The target is a DUF2255 family protein from Limosilactobacillus, and the binder is a 91-residue minibinder.

Target sequence: MRWAKKEIEQINTTQVIHNKPLNNDNTFFEERPIWVVAFTNRLFVRAELGIETKWYKKCIANGGVIDVLGQSYHVIYVPVTNPQTIKCVTQKYLDKYHWQLPIKLMISRNVENSTLELIKK

Starting binder: MKIPAKVKADKDLEVEVKKVEEVDGYIFVLLEVKGVKPIKSPPTVTVLLNDKKYSASLIGKPKKLRPKSSLIIAIDEKGNVYLYPFSGELV

This is the structural model for those sequences.
């Protein structure tokens, strides 16, 4: 399902979303605050520890729930491999978080490779 | 290349090094909080990298630190050391 324009605007105003990947048995693996960016009404996240991260793997395998501004959304996570899309997402991370020193990590090649698109179920 | 990293935090904070990453002359030490007791002042974390000690106190208030929280040590090009709550809230 597509994100509504209003949902994108609201989500993009927050510093973090609360990411809750699912286990195979539909229990939550964990709840972790993560950064989020928007590009052309699409939502993206990255794993600061890269693609080896357990929550990254759970997201791809089982989907999850994100909590943001009192709302919960069931999502699937699709790895982004298109280099132009990744570059655009990197620019959105810079636009949103440039004043925080960890931005240097989040735009690095290793972390760029962990770019996931969040798609509503 | 693996860079050996050892970490020590104030007694009320237990952390584990998850990754050391070098980006554009900056060194980032990614930490996971393993345990936290009530903290009255910004905790200090010391990391040993390549036989050098780097220490910083947490920027902001630690009220939201809990197990599984992410902390990050950043060492800039000039050797300045910063400790951020990466997934925690700044107050």
């Amino acid at each position: 399902m597509r994100w509504a324009k209003k949902e994108i605007e609201q989500i993009n105003t927050t510093q973090v979303i609360h990411n809750k990947p699912l286990n195979n048995d539909n229990t939550f693996f964990e709840e972790r605050p993560i950064w989020v960016v928007a590009f052309t009404n699409r939502l993206f996240v990255r794993a600061e520890l890269g693609i080896e991260t357990k929550w990254y793997k759970k997201c791809i395998a089982n989907g999850g729930v994100i909590d943001v501004l009192g709302q919960s959304y069931h999502v699937i996570y699709v790895p982004v491999t298109n280099p132009q899309t990744i570059k655009c997402v990197t620019q959105k991370y810079l636009d949103k978080y440039h004043w925080q020193l960890p931005i240097k990590l989040m735009i690095s090649r290793n972390v760029e490779n962990s770019t996931l698109e969040l798609i509503k179920k | 290349m693996k860079i050996p990293a050892k970490v020590k935090a104030d007694k009320d904070l237990e952390v584990e090094v998850k990754k050391v990453e070098e980006v554009d002359g900056y060194i980032f030490v990614l930490l996971e909080v393993k345990g936290v007791k009530p903290i009255k002042s910004p905790p200090t974390v010391t990391v040993l990298l390549n036989d050098k000690k780097y220490s910083a106190s947490l920027i902001g208030k630690p009220k939201k630190l809990r197990p599984k929280s992410s902390l990050i040590i950043a060492i800039d090009e000039k050797g300045n050391v910063y400790l951020y709550p990466f997934s925690g809230e700044l107050v």

The site includes a largely hydrophobic helix carrying Leu101, Pro102, Lys104 and Leu105, a loop with Glu48 and Leu49, and a stretch from Arg32 to Trp35. The binder meets it with several strands and a loop near its C-terminus. All structures and outcomes here are computer predictions, and none has been checked in the laboratory.

Each design is made from, and compared with, the best so far, called the reference. Changes are always in the binder.

## Design 1: Ser87Pro and Glu89Met

Both changes sit in the C-terminal loop, where Ser87 touches target Pro33 and Glu89 has no steady partner. Together they bring a predicted gain and are kept. Pro87 lies against target Val16, Pro33, Ile34 and Trp35, while Met89 makes no lasting contact. Proline's nonpolar ring plausibly suits this patch, though this design cannot separate the two changes.

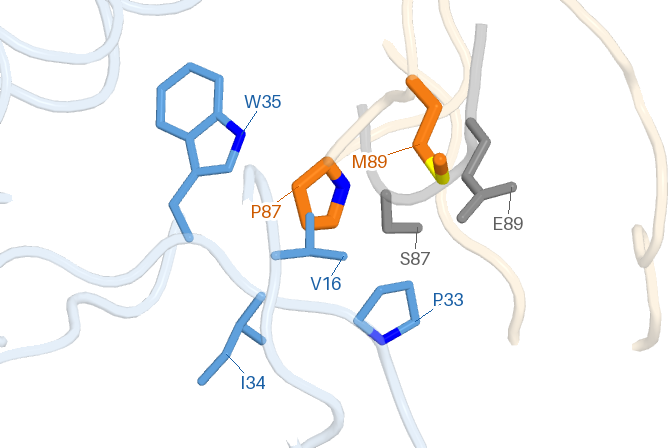
Ser87Pro and Glu89Met near target Val16, Pro33, Ile34 and Trp35, with old side chains gray, new ones orange and target residues blue. Only one of the repeated predictions is pictured each time, with dashes for its possible hydrogen bonds; only those that persist from model to model count as bonds in the text.

## Design 2: Tyr84Met

Tyr84, on a binder strand, rests on target Leu101 and Pro102. With methionine, predicted affinity increases, making this the new reference. The partners stay the same, so contacts alone do not explain the gain; a flexible chain may fit them better.

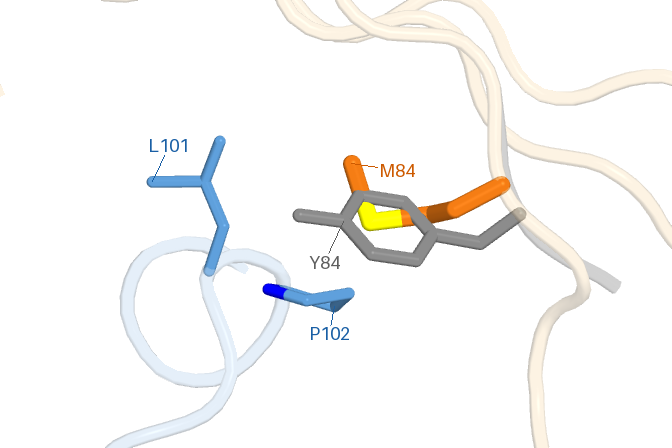
Tyr84Met beside target Leu101 and Pro102.

## Design 3: Val23Phe and Leu30Asp

On neighboring strands, Val23 touches target Ser108, and Leu30 touches target Glu48, Leu49 and Leu105. The pair of changes is predicted to be severely damaging and is dropped. The binder can no longer be placed reliably. Phenylalanine might crowd the helix, or aspartate might repel Glu48, but neither can be singled out.

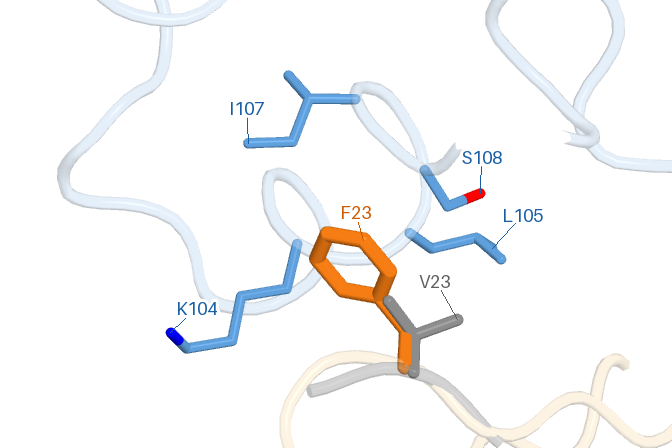
Val23Phe laid onto the earlier pose, with target Lys104, Leu105, Ile107 and Ser108.

## Design 4: Glu21Arg

Strand residue Glu21 leans on target Leu105 and hydrogen-bonds to target Asn110. Reversing its charge is predicted to improve binding, and the change carries forward.

Arg21 keeps the Leu105 contact, and its positive charge probably suits the nearby target Glu48. Elsewhere, binder Gly88 gains a backbone hydrogen bond with target Pro33, and binder Met89 reaches target Asn19 and Pro21, although a few other contacts go.

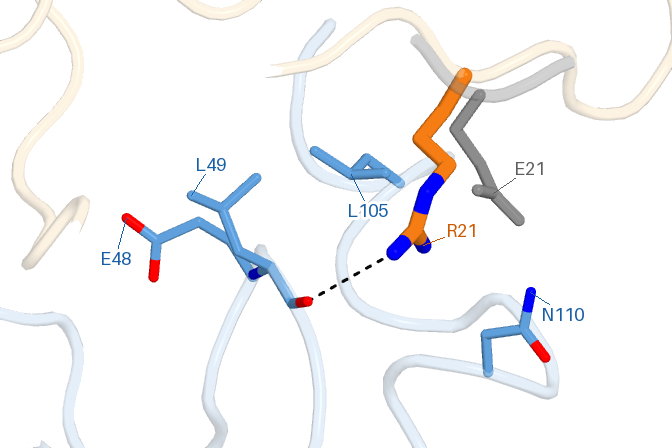
Glu21Arg among target Glu48, Leu49, Leu105 and Asn110.

## Design 5: Leu30Ser

Leu30, which lies against target Glu48, Leu49 and Leu105, becomes small and polar. The result is a predicted gain, and Ser30 joins the reference.

The serine hydrogen-bonds to Glu48, while binder Lys19 and Arg21 gain hydrogen bonds to the backbone of target Leu49 and Glu48, respectively. A smaller side chain seems to let these neighbors settle against the target loop, outweighing losses such as the salt bridge from binder Lys68 to target Glu30.

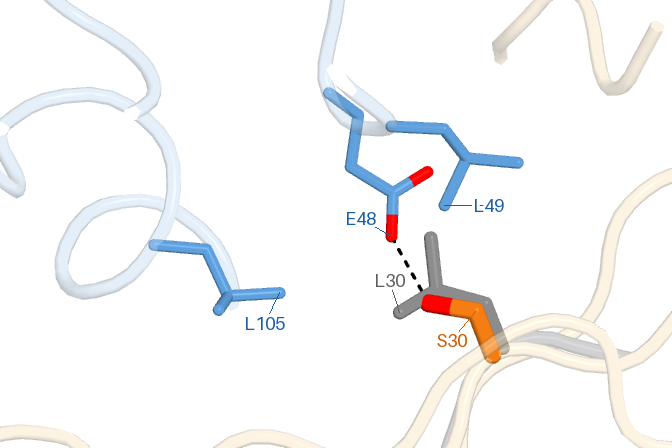
Leu30Ser with target Glu48, Leu49 and Leu105.

## Design 6: Lys63Glu

Lys63 sits in a loop with no stable hold on the target. Glutamate is predicted to be tolerated, without benefit, so the reference stays. Glu63 finds no partner either, and a new backbone hydrogen bond between binder Val91 and target Lys54 makes no evident difference.

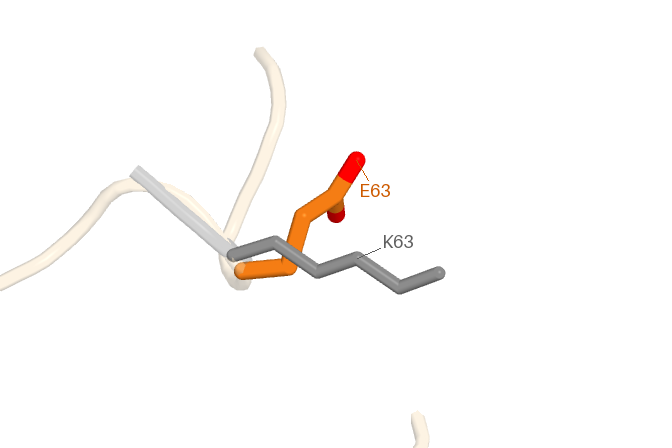
Lys63Glu, with no target residue close enough to draw.

## Design 7: Asp51Gly

Asp51 is another loop residue that does not engage the target. Predicted affinity is essentially unchanged with glycine, which is not kept. Gly51 also makes no contact, so the position probably lies too far from the interface to matter.

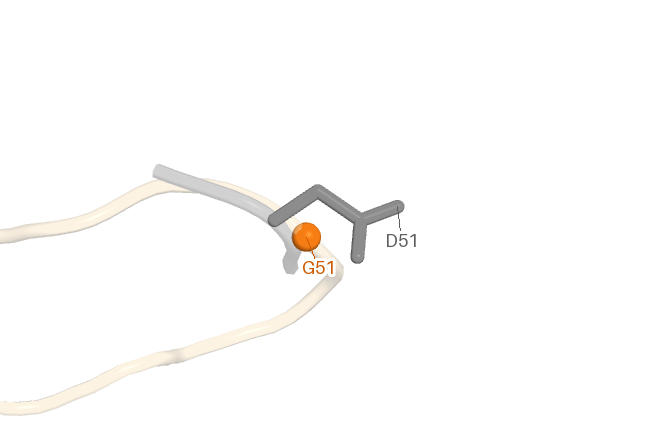
Asp51Gly, with no target residue in range.

## Design 8: Phe28Ala and Leu90Trp

Strand residue Phe28 covers target Leu101, Lys104 and Leu105, while Leu90 in the C-terminal loop touches target Leu49. Changing both gives a large predicted loss, and the design is discarded.

Ala28 reaches only Leu105, Trp90 has no steady partner, and the binder shifts, pulling its Tyr26 off target Leu101. Removing a broad ring from a hydrophobic surface is a plausible cause, but this pair alone cannot establish it.

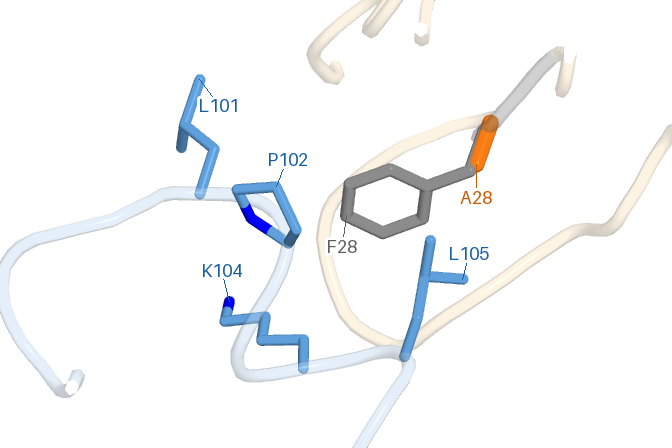
Phe28Ala against target Leu101, Pro102, Lys104 and Leu105.

## Design 9: Arg66Met

Loop residue Arg66 puts its positive charge near target Arg32. The methionine variant is level with the reference by the score and is not adopted. Met66 removes the like-charge pairing but adds no contact, suggesting that any repulsion is mild.

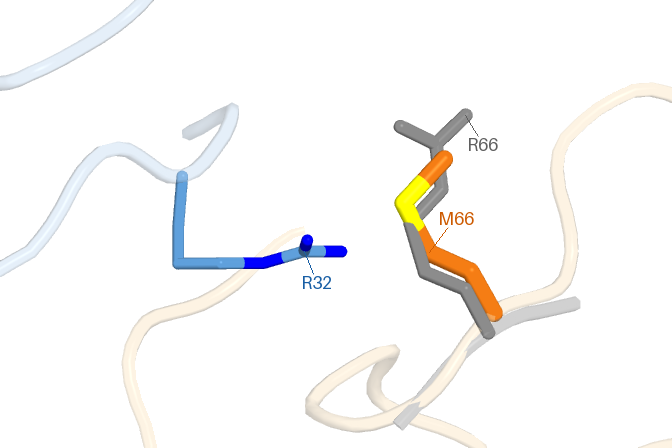
Arg66Met near target Arg32.

## Design 10: Asp24Glu

Asp24, in a loop, just grazes target Lys104. Lengthening it brings neither a predicted gain nor a loss, so aspartate stays. Glu24 forms a salt bridge with Lys104, while binder Arg21 loses its packing against target Glu48. These may cancel, and salt bridges exposed to water often contribute little.

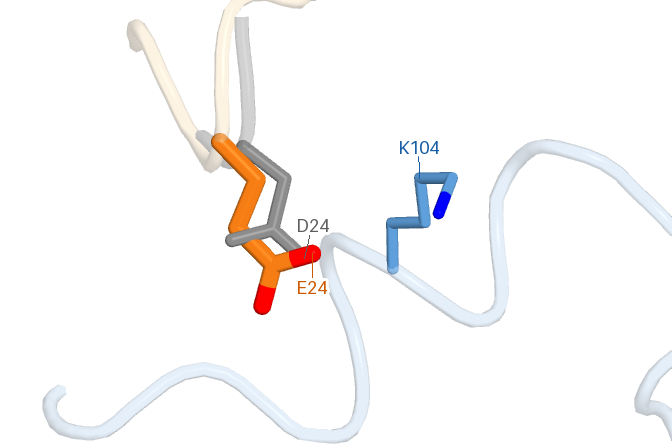
Asp24Glu beside target Lys104.

## Design 11: Lys19Phe

Strand residue Lys19 lies along target Leu49 and hydrogen-bonds to its backbone. Phenylalanine is predicted to impair binding and is rejected.

The ring touches target Glu48, Leu49 and Leu105 but cannot donate that hydrogen bond. The binder also shifts, and its Arg21 loses both the salt bridge and the hydrogen bond to Glu48. Extra nonpolar contact apparently cannot replace these polar links.

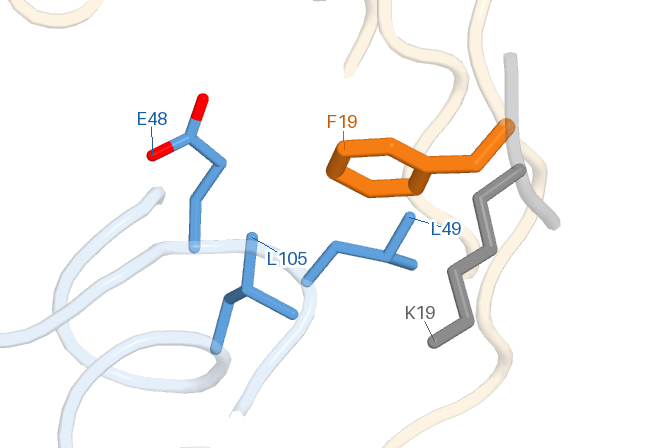
Lys19Phe with target Glu48, Leu49 and Leu105.

## Design 12: Leu90Trp

This time Leu90, which touches target Leu49, changes alone. Tryptophan is predicted to be tolerated, with no advantage, and the reference stands. Trp90 makes no lasting contact and a few contacts elsewhere lapse, seemingly at little cost. That points to Phe28Ala as the main source of the loss in design 8.

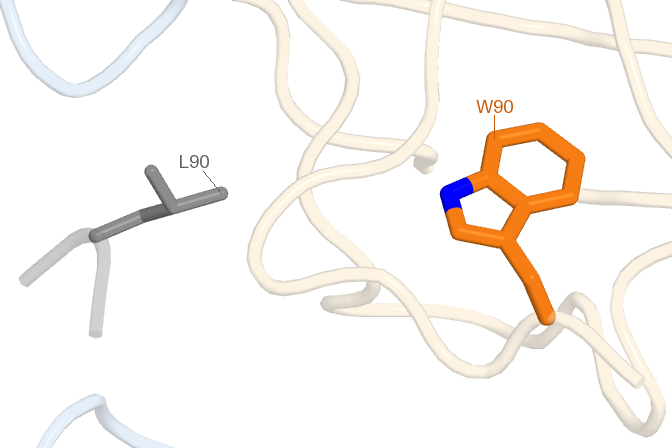
Leu90Trp, with the old binder laid onto the new pose and no target residue near enough to draw.

## Design 13: Arg21Glu

Arg21 now touches target Leu105 and holds target Glu48 through packing, a salt bridge and a hydrogen bond to its backbone. When the original glutamate returns, predicted affinity decreases, so arginine remains.

Glu21 keeps Leu105 and regains target Asn110, but leaves Glu48. The binder shifts, and its C-terminal loop loses the contacts gained in design 4. Both directions of the swap suggest that positive charge fits better here.

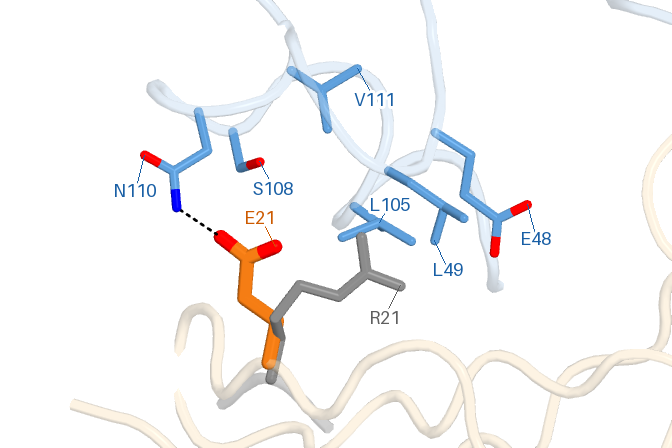
Arg21Glu among target Glu48, Leu49, Leu105 and Asn110.

## Design 14: Arg21Ala and Phe28Asn

Arg21 spans target Glu48 and Leu105, and Phe28 lies across target Leu101, Lys104 and Leu105. The double variant is far inferior by the score and is set aside.

The binder adopts a different pose. Ala21 has no steady partner, while Asn28 touches target Gln100 and Leu101 and hydrogen-bonds to the backbone of target Trp99 and Leu101. Losing the charge and the ring probably both hurt, but their shares are unknown.

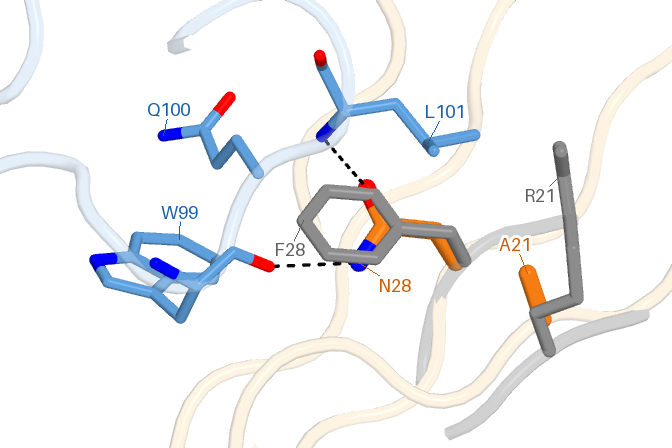
Phe28Asn and Arg21Ala, with the old binder laid onto the new pose and target Trp99, Gln100 and Leu101 drawn.

## Design 15: Met89Glu

By now Met89 contacts target Asn19, Pro21, Glu30, Arg32 and Trp55, and its backbone hydrogen-bonds to Trp55. Restoring glutamate leaves predicted affinity about the same, and the reference keeps methionine.

Glu89 touches only target Val16, so the contacts do not explain this tolerance. It hints that Ser87Pro supplies the gain in design 1, although the surrounding sequence has since changed.

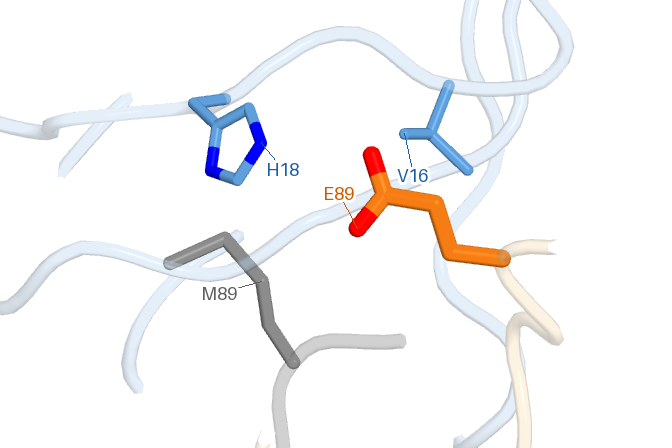
Met89Glu near target Val16 and His18, with the old binder laid onto the new pose.

## Design 16: Lys68Ile and Leu90Met

Strand residue Lys68 brushes target Glu30 and Arg32, and Leu90 meets target Leu49. The combination produces a predicted loss and is not retained. Neither new side chain engages the target, and binder Arg21 and Met89 lose some packing. Since position 90 tolerates tryptophan, suspicion falls on isoleucine beside a charged patch, but neither change is tested alone.

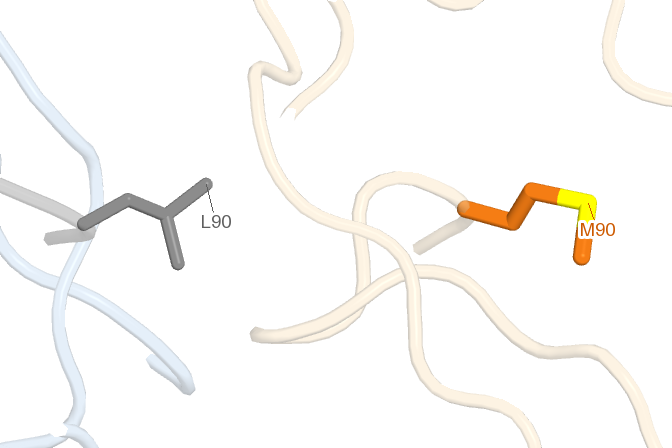
Leu90Met, with the old binder laid onto the new pose and no target residue in range.

## Design 17: Ser70Ala

Ser70, on a strand, makes only glancing contact with target Arg32 and Glu48. Removing its hydroxyl is predicted to be damaging, so serine stays. Ala70 has no steady partner, and binder Arg21, Val23 and Met89 lose some contact, though binder Lys68 regains its salt bridge to target Glu30. The hydroxyl may help accommodate the charged groups nearby.

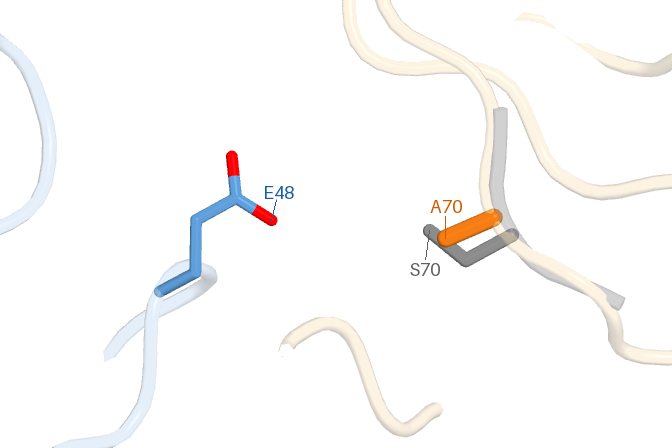
Ser70Ala near target Glu48.

## Design 18: Asp24Tyr

Asp24, at the fringe of target Lys104, now becomes aromatic. Predicted affinity decreases sharply, and the change is dropped. No dependable binding pose emerges, so there are no contacts to explain it. Given that glutamate is tolerated, this loop may need an acidic residue or lack room for a ring.

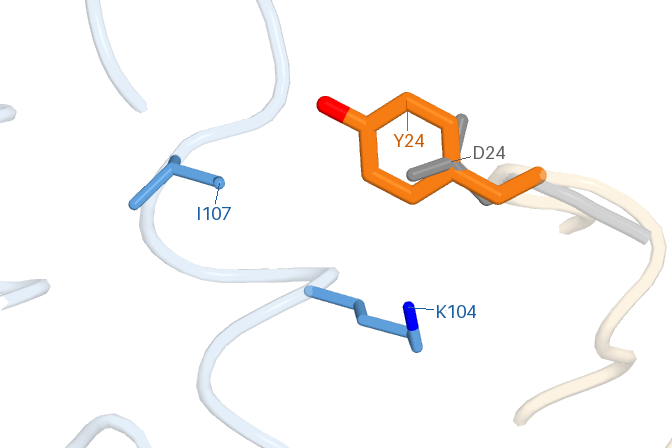
Asp24Tyr laid onto the earlier pose, with target Lys104 and Ile107.

## Design 19: Tyr26Asp

Strand residue Tyr26 rests against target Leu101 and Lys104. The aspartate variant is inferior by the score, leaving the reference in place. Asp26 forms a salt bridge with Lys104 but gives up Leu101, suggesting that hydrophobic coverage of this helix is worth more than a charge pair.

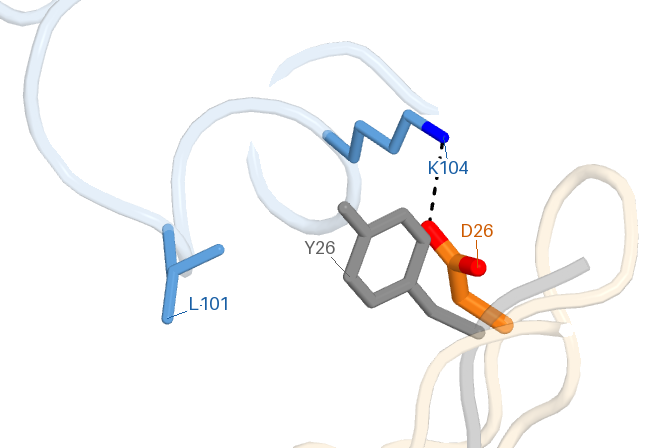
Tyr26Asp beside target Leu101 and Lys104.

## What this target wants

The best overall is design 5, which carries Glu21Arg, Leu30Ser, Tyr84Met, Ser87Pro and Glu89Met. It is far superior to the start by the score, and its interface is predicted with confidence.

Final binder: MKIPAKVKADKDLEVEVKKVREVDGYIFVSLEVKGVKPIKSPPTVTVLLNDKKYSASLIGKPKKLRPKSSLIIAIDEKGNVYLMPFPGMLV

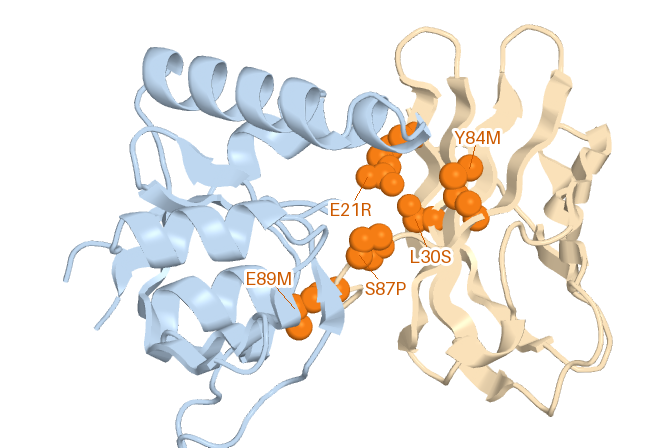
The whole final complex, with the target pale blue, the binder pale orange and side chains that differ from the start as orange spheres.

The predictions favor nonpolar cover for the target helix around Leu101 and Leu105: aromatic rings at binder positions 26 and 28, and methionine over tyrosine at 84. Binder Ala74, Tyr82 and Phe86 also meet this helix but are never varied. Proline at 87 appears to suit the patch around target Pro33 and Trp35.

At target Glu48 and Leu49, they favor hydrogen-bond donors and positive charge: lysine at binder position 19, arginine at 21, and serines at 30 and 70. Positions 51, 63, 66, 89 and 90 tolerate the single changes tried, and an added salt bridge to target Lys104 brings no predicted gain.

The changes to avoid are stripping the rings from 26 or 28, placing an acid at 21, removing the hydroxyl at 70, and putting a bulky aromatic at 19 or 24. Val23Phe with Leu30Asp, and Lys68Ile with Leu90Met, are disfavored as pairs.